Side-chain replacements in a nanobody against a ribonuclease P protein

The target is the ribonuclease P protein component from Microbacteriaceae: MGTPHSIVYLRARDSGAPTRFGFIVAKTVGNAVTRNLVRRRLRSVGRDVLATHATGVDVVIRALPGSPEVSWATLHEEISAGIDRGVKKQ

The starting binder is a nanobody, numbered sequentially along its chain: DVQLVESGGGLVQPGGSLRLSCAASGRTISTYVMGWFRQAPGKAREFVVAIDKDGDTMDAVSLEGRFTISRDNAKNTVYLQINSLRPEDTAVYYCASNKKGGDFGGILDEDYAYWGQGTLVTVSS

This is the structural model for those sequences.
């Protein structure tokens, strides 16, 4: 699932299996300092997603160029919406 | 045949650092995903970090960025740098290579076809 600043990859798991969350911040996103900022934000988004979707999915988020320039709140909202859309399509 | 051999494990103090190595044969690591997993006593095997053919990395959200994967293509070897070691990092660390070519397939251990025997890291005072 694409969003303006990330791509959300979902794969269904058994309903009782713990959700797993990973992320990819490629070199095209920015320099090392910028990529670390994006990683920190994605870890925070991932923790919130795990609280909401504790079981049943594997989630991988690929950050896109431009993701460092949006707020944490924007990134969180886009990713959450992308996950919700992906879960409903399963 | 593909072989992965981990080394560099041992006993370290909390706050220390350790660099693990995974020497590969039978496969050119630069064209595959290479990953590190760990299994603490009594726990399920857990994804740590992976690197794809382009050098981009996948990180698990549950870890705090203390784990850095790198590779040396000339030596056909991947590395795991572990910093700020904590007792909960005590585990057998496994190197793995994926079933498909150089793009990430997922974070499940089922996506990896080849596994090393593991190297033990013990963090204690």
């Amino acid at each position: 699932m694409g969003t303006p600043h990330s791509i959300v990859y979902l794969r269904a798991r058994d309903s009782g299996a713990p959700t797993r969350f990973g992320f990819i911040v490629a070199k095209t996103v920015g320099n090392a300092v910028t990529r670390n900022l994006v990683r920190r934000r994605l870890r925070s988004v991932g923790r919130d997603v795990l609280a909401t979707h504790a079981t049943g999915v594997d989630v991988v988020i690929r950050a896109l160029p431009g993701s460092p320039e949006v707020s944490w709140a924007t990134l969180h909202e886009e990713i959450s919406a992308g996950i919700d859309r992906g879960v409903k399509k399963q | 045949d593909v072989q992965l051999v981990e080394s560099g494990g041992g006993l370290v103090q909390p706050g220390g650092s350790l660099r693990l190595s995974c020497a590969a044969s039978g496969r050119t690591i630069s064209t595959y995903v290479m990953g590190w997993f760990r299994q603490a006593p009594g726990k399920a095997r857990e994804f740590v970090v992976a690197i794809d053919k382009d050098g981009d990395t996948m990180d698990a959200v549950s870890l705090e960025g203390r784990f850095t994967i790198s590779r040396d293509n000339a030596k056909n070897t991947v590395y795991l740098q572990i910093n700020s070691l904590r007792p909960e990092d005590t585990a057998v660390y496994y190197c793995a290579s994926n079933k498909k070519g150089g793009d990430f397939g997922g974070i499940l251990d089922e996506d990896y076809a080849y596994w090393g025997q593991g190297t033990l890291v013990t963090v204690s005072s």

Every structure and every verdict on binding here is a computed prediction, not a measurement.

Step 1. The starting binder, the first parent, receives phenylalanine in place of Asp56 in CDR2, with methionine in place of Phe104 and proline in place of Ile107 in CDR3. Together they are expected to weaken the complex greatly. In the parent, Asp56 rests against target Ala26, Phe104 meets target Ile24, and Ile107 grazes the target's strands. The variant cannot be placed reliably, and no single replacement can be blamed. The parent stays.

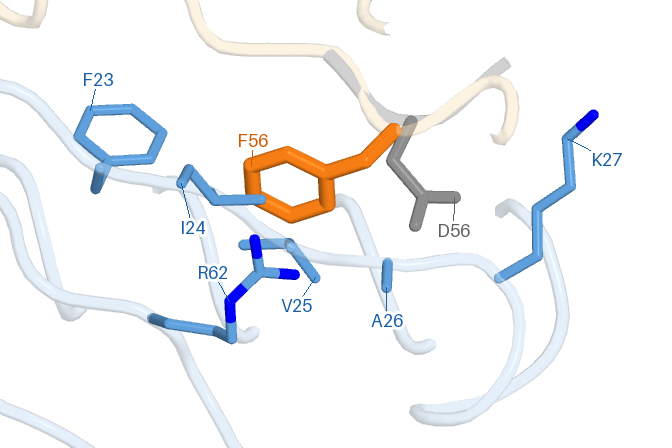
Phenylalanine (orange) in place of binder Asp56 (gray), laid onto the parent's pose near target Ala26, Lys27 and Arg62 (blue). In every panel, a dashed line is a polar contact in that particular model; the text goes by what most predictions agree on, which may be fewer bonds.

Step 2. With leucine in place of Asp59 in CDR2, the binder is predicted to underperform the parent, which is kept. The aspartate lies against target Phe23, shares a backbone hydrogen bond with it, and forms a salt bridge with target Arg39. The variant has no dependable pose, plausibly because leucine cannot pair with the arginine's charge.

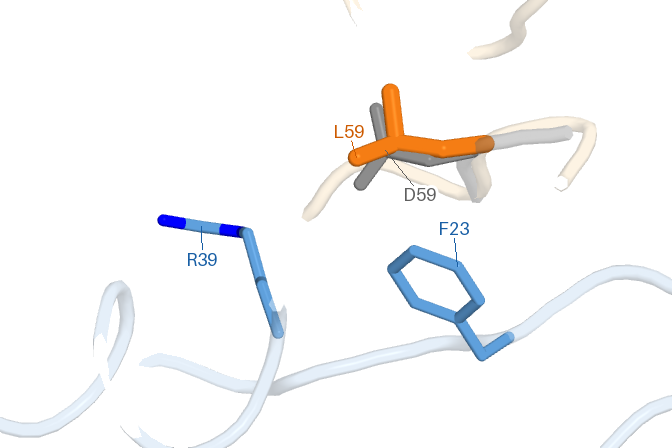
Leucine in place of binder Asp59, beside target Phe23 and Arg39.

Step 3. Following two replacements, phenylalanine in place of Thr57 in CDR2 and glutamine in place of Leu108 in CDR3, predicted binding is about unchanged. Either side chain at 57 only skims the target. Leu108 lies against target Arg11, Arg20 and Asp58; glutamine gives up Arg20 but hydrogen-bonds to the other two, perhaps an even trade. Neither replacement is kept.

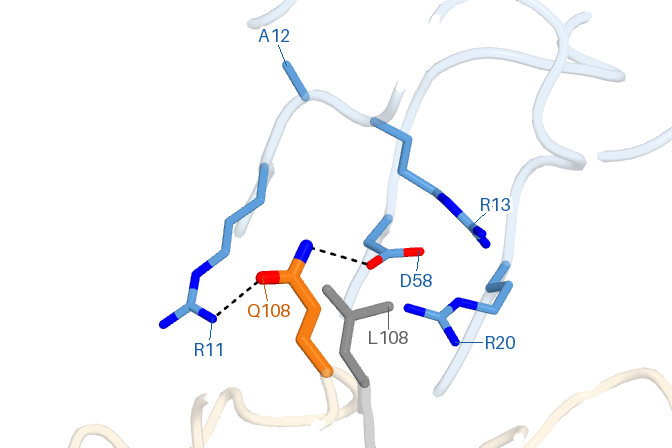
Glutamine in place of binder Leu108, near target Arg11, Arg20 and Asp58.

Step 4. Threonine in place of binder Asp59 is expected to weaken the complex, and the parent stands. No reliable pose emerges. Threonine is polar but, like leucine, uncharged, which suggests that polarity alone cannot replace the salt bridge to target Arg39.

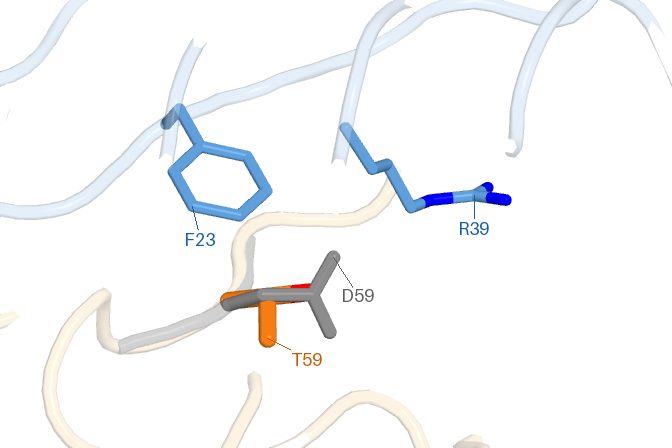
Threonine in place of binder Asp59, beside target Phe23 and Arg39.

Step 5. With threonine in place of Met58 in CDR2 and proline in place of Leu108, the binder is predicted to outperform the parent, and succeeds it. Both positions lose contacts: 58 keeps target Ile24 but releases Val60, and 108 keeps only target Arg11. Elsewhere, binder Asp56 gains a salt bridge to target Arg62, framework Val61 reaches target Arg47, and binder Phe104 moves from target Ile24 to Tyr9. The benefit may come from this resettling, and cannot be assigned to either replacement alone.

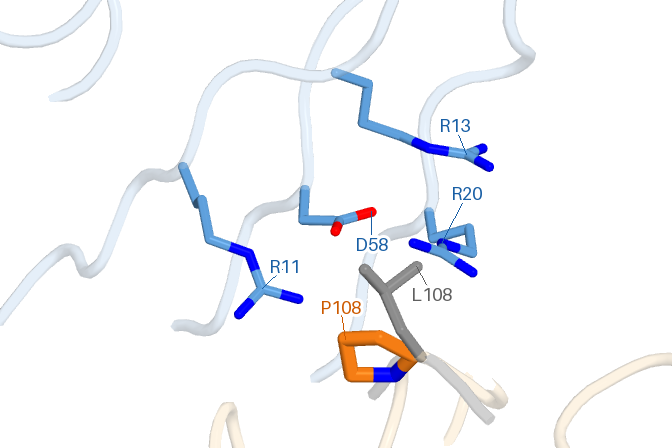
Proline in place of binder Leu108, near target Arg11, Arg20 and Asp58.

Step 6. Following the introduction of valine in place of binder Ile107, the complex shows improved predicted binding, and the variant becomes the parent. Isoleucine by now lies against target Arg20, Gly22 and Val60. Valine, also hydrophobic but one carbon smaller, keeps Arg20 and Val60. The contacts do not explain the gain.

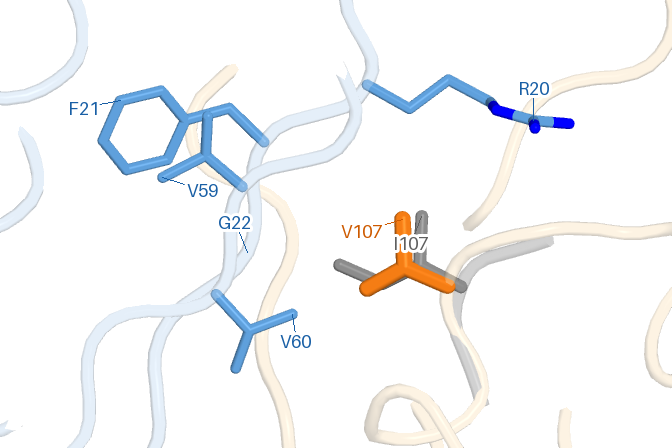
Valine in place of binder Ile107, near target Arg20, Gly22 and Val60.

Step 7. Proline in place of Asn98 in CDR3 is expected to weaken the complex severely and is discarded. The asparagine has no lasting contact with the target, yet the variant finds no convincing pose. Proline restricts the backbone and removes an amide hydrogen, so it may distort the loop from its base.

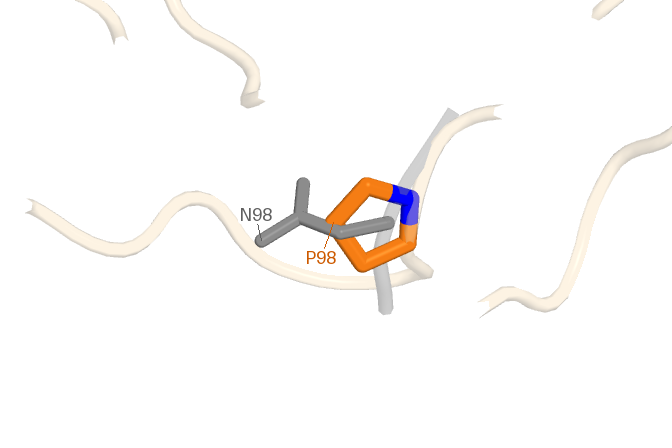
Proline in place of binder Asn98, laid onto the parent's pose, with no target residue close enough to draw.

Step 8. With leucine in place of Thr57, the binder is predicted roughly to match the parent, which stays. Both residues merely brush target Phe23, Ile24, Val25 and Arg39. As with phenylalanine earlier, the added hydrophobic bulk seems to find little to rest on.

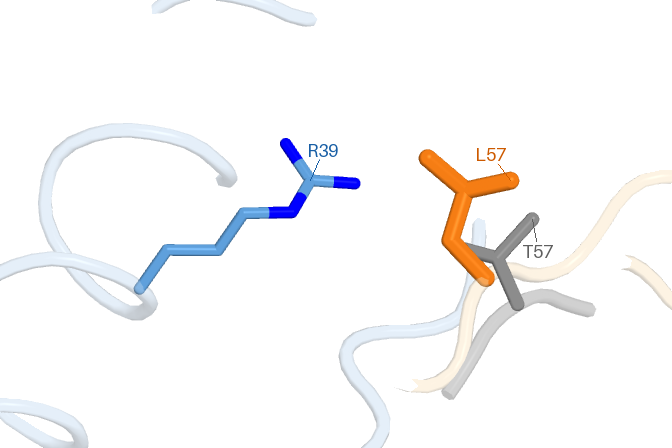
Leucine in place of binder Thr57, near target Arg39.

Step 9. Following a change to glutamine in place of binder Val107, predicted binding is badly impaired, and valine is retained. Valine sits against target Arg20 and Val60, whereas the variant has no trustworthy placement. A polar amide probably pays to shed its water here without finding hydrogen-bond partners in return.

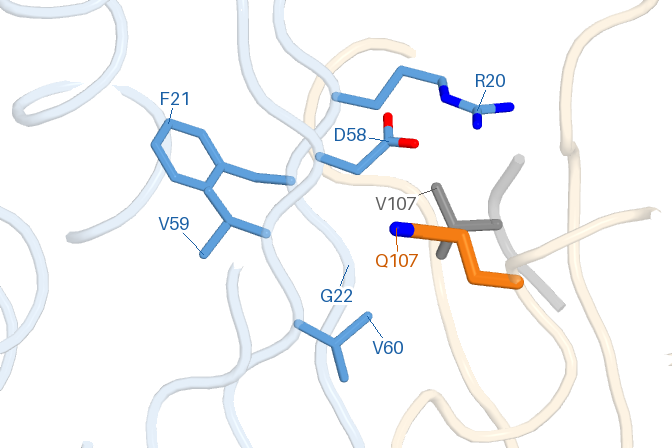
Glutamine in place of binder Val107, near target Arg20, Phe21 and Val60.

Step 10. Leucine in place of binder Pro108 is expected to weaken the complex greatly, so proline remains. Proline touches target Arg11, and restoring the starting residue leaves the pose uncertain. In this parent, the loop may depend on proline's rigidity.

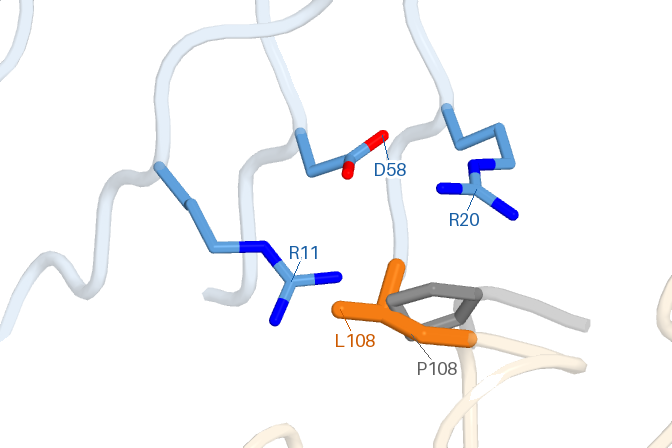
Leucine in place of binder Pro108, near target Arg11, Arg20 and Asp58.

Step 11. With asparagine in place of Gly101, serine in place of Gly102 and leucine in place of Val107, all in CDR3, the binder is predicted to outperform the parent. All three are carried forward. Leu107 keeps target Arg20 and Val60 and also reaches Phe21. Binder Asp56 trades its salt bridge with target Arg62 for a hydrogen bond to the backbone of target Lys27. Positions 101 and 102 make no steady contact before or after, though replacing glycines may stiffen the loop. The contributions cannot be separated.

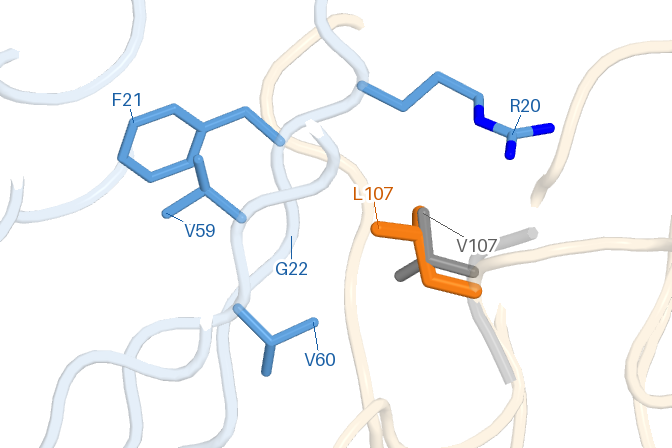
Leucine in place of binder Val107, near target Arg20, Phe21 and Val60.

Step 12. Following the introduction of tyrosine in place of binder Asp56, the complex shows impaired predicted binding, and the parent is kept. Tyrosine still rests on target Ala26 but loses both the salt bridge and the hydrogen bond to target Lys27. The backbone of binder Gly55 also loses its bond to that lysine. An aromatic ring apparently cannot repay these polar interactions.

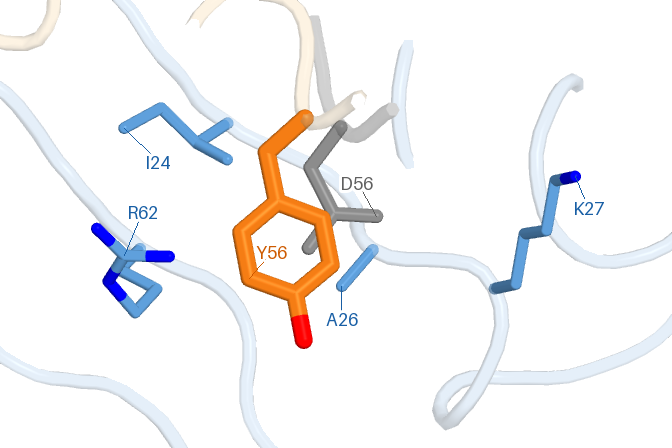
Tyrosine in place of binder Asp56, near target Ala26 and Lys27.

Step 13. Leucine in place of binder Pro108, tried on the current parent, is expected to strengthen the complex and is adopted. Leucine exchanges proline's contact with target Arg11 for Arg20 and Asp58. Binder Val61 gains target Gly22, and binder Phe104 gains target Val59. The same replacement is strongly unfavorable in step 10, and the two parents differ only at 101, 102 and 107. Those residues presumably alter how the loop presents position 108.

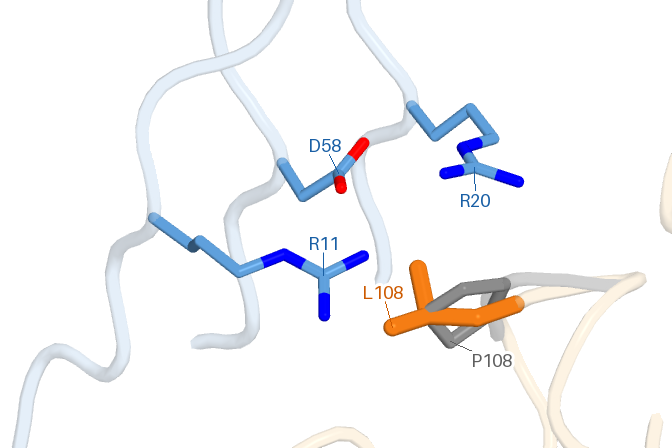
Leucine in place of binder Pro108, beside target Arg11, Arg20 and Asp58.

Step 14. With glutamate in place of Leu107, the binder is predicted to fall far below the parent, which stays. Leucine covers target Arg20, Phe21 and Val60; the variant cannot be positioned with confidence. Despite the nearby arginine, this patch appears to favor a hydrocarbon side chain, as the result with glutamine also suggests.

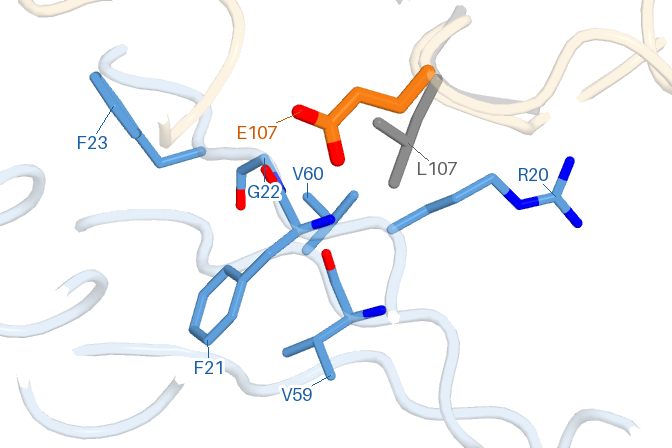
Glutamate in place of binder Leu107, laid onto the parent's pose near target Arg20, Phe21 and Val60.

Step 15. Following three binder replacements, leucine in place of Thr58, isoleucine in place of Phe104 and glutamate in place of Asp109, predicted binding is greatly impaired. None is kept. Position 58 spreads from target Ile24 to cover Gly22, Phe23 and Val60 as well. However, Phe104 spans target Tyr9 to Arg11 and Asp58 to Val60, Asp109 forms a salt bridge with target Arg20, and neither successor holds a steady contact. These CDR3 losses probably outweigh the added packing.

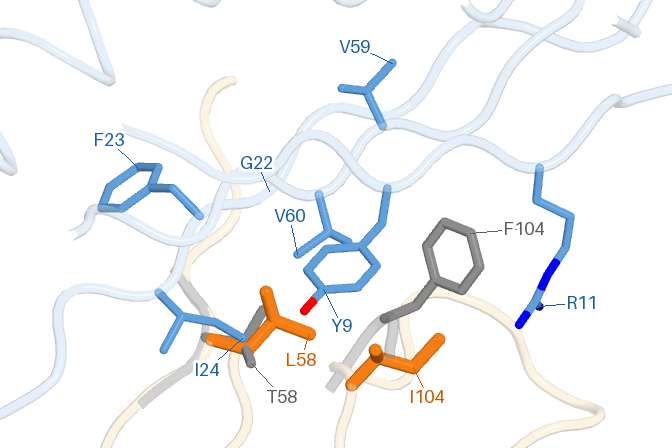
Isoleucine in place of binder Phe104 and leucine in place of Thr58, near target Tyr9, Arg11, Ile24 and Val60.

Step 16. In the binder, serine in place of Asp59, proline in place of Leu107 and glutamate in place of Leu108 are together expected to weaken the complex severely. The parent stands. The variant has no reliable pose, and it lacks both the charge that pairs with target Arg39 and the two leucines against target Arg20. Any of these losses could contribute.

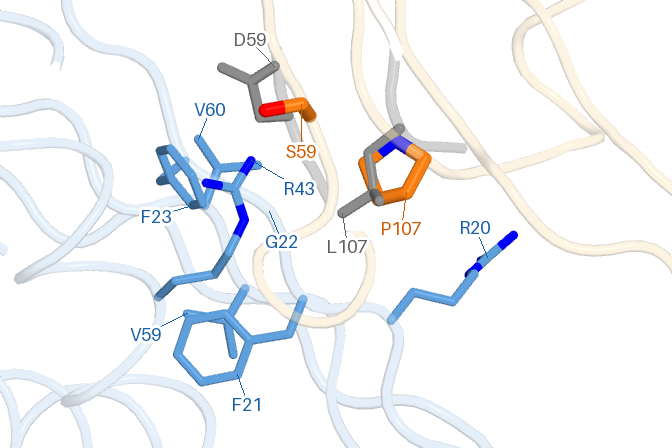
Proline in place of binder Leu107 and serine in place of Asp59, laid onto the parent's pose near target Arg20, Phe23 and Val60.

Step 17. With glycine in place of Asp56, tyrosine in place of Leu107 and phenylalanine in place of Leu108, the binder is predicted to underperform the parent by a wide margin and is dropped. Its placement is unresolved. Glycine cannot form the salt bridge to target Lys27, and two aromatic rings may crowd the surface around target Arg20, but neither effect is isolated.

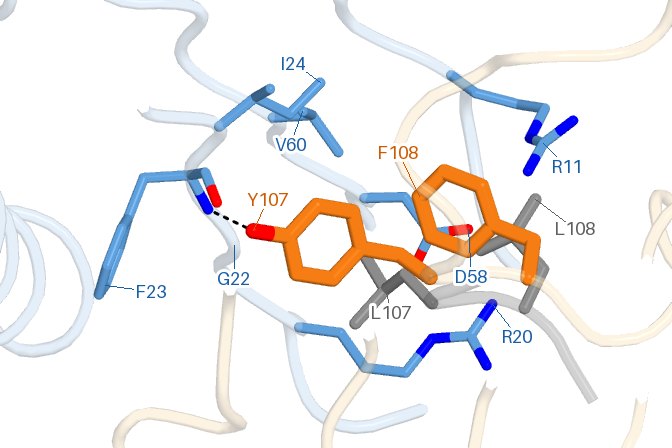
Tyrosine in place of binder Leu107 and phenylalanine in place of Leu108, near target Arg20, Asp58 and Val60.

Step 18. Following a change to proline in place of Glu110 in CDR3, predicted binding is much poorer, and glutamate remains. Although close to the like charge of target Asp58, it forms salt bridges with target Arg11 and Arg20. The variant yields no credible pose, which could reflect the lost charge, a constrained backbone or both.

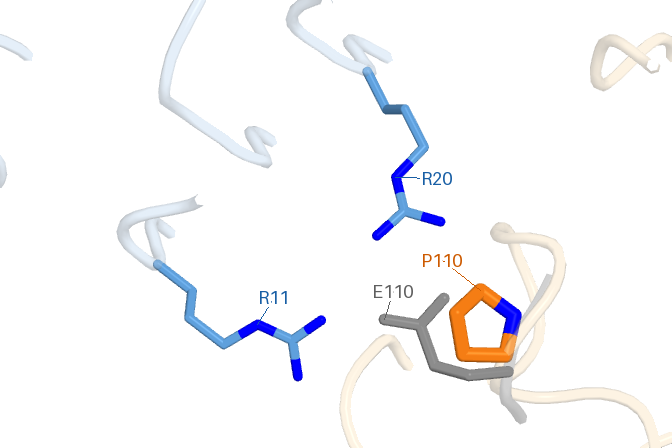
Proline in place of binder Glu110, laid onto the parent's pose near target Arg11 and Arg20.

Step 19. Arginine in place of binder Phe104 is expected to weaken the complex greatly and is not kept. The phenyl ring lies across target Tyr9, Leu10, Arg11, Asp58, Val59 and Val60, whereas arginine retains only Tyr9. Binder Leu107 also loses target Phe21, and framework Leu63 loses its backbone hydrogen bond to target Arg43. A flexible cation probably suits this partly hydrophobic site beside target Arg11 poorly.

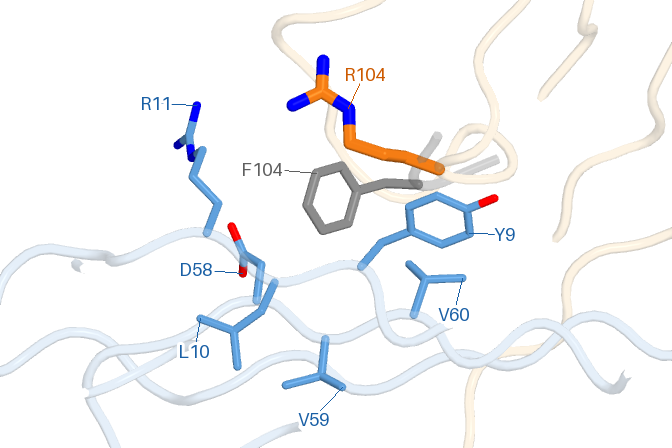
Arginine in place of binder Phe104, near target Tyr9, Arg11 and Val60.

The best design overall is the parent established in step 13: DVQLVESGGGLVQPGGSLRLSCAASGRTISTYVMGWFRQAPGKAREFVVAIDKDGDTTDAVSLEGRFTISRDNAKNTVYLQINSLRPEDTAVYYCASNKKNSDFGGLLDEDYAYWGQGTLVTVSS

It differs from the start by Thr58, Asn101, Ser102 and Leu107. Its interface is modelled with confidence, and it is predicted to bind far better than the starting nanobody.

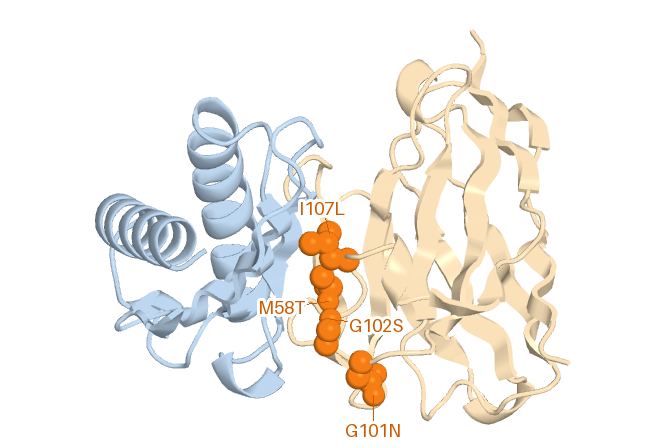
The final complex, with the target pale blue, the binder pale orange and the side chains that differ from the start as orange spheres.

Against this target, the predictions favor hydrophobic packing on the strands, flanked by acidic side chains that meet the target's basic residues. In CDR3, that means a phenyl ring at 104 between target Tyr9 and Val60, and an aliphatic residue at 107 against target Arg20 and Val60. Position 108 depends on its neighbors: leucine is preferred alongside Asn101, Ser102 and Leu107, and proline alongside the two glycines and Val107. The favored salt bridges join binder Asp56 to target Lys27, binder Asp59 to target Arg39, binder Asp109 to target Arg20, and binder Glu110 to target Arg11 and Arg20. Binder Asp59 and Val61 also pair their backbones with target Phe23 and Phe21, respectively. Threonine suffices at binder position 58, and extra bulk at 57 brings no evident benefit. The predictions argue against removing the charge at 56 or 59, placing glutamine or glutamate at 107, exchanging the ring at 104 for a cation, and introducing proline at 98 or 110.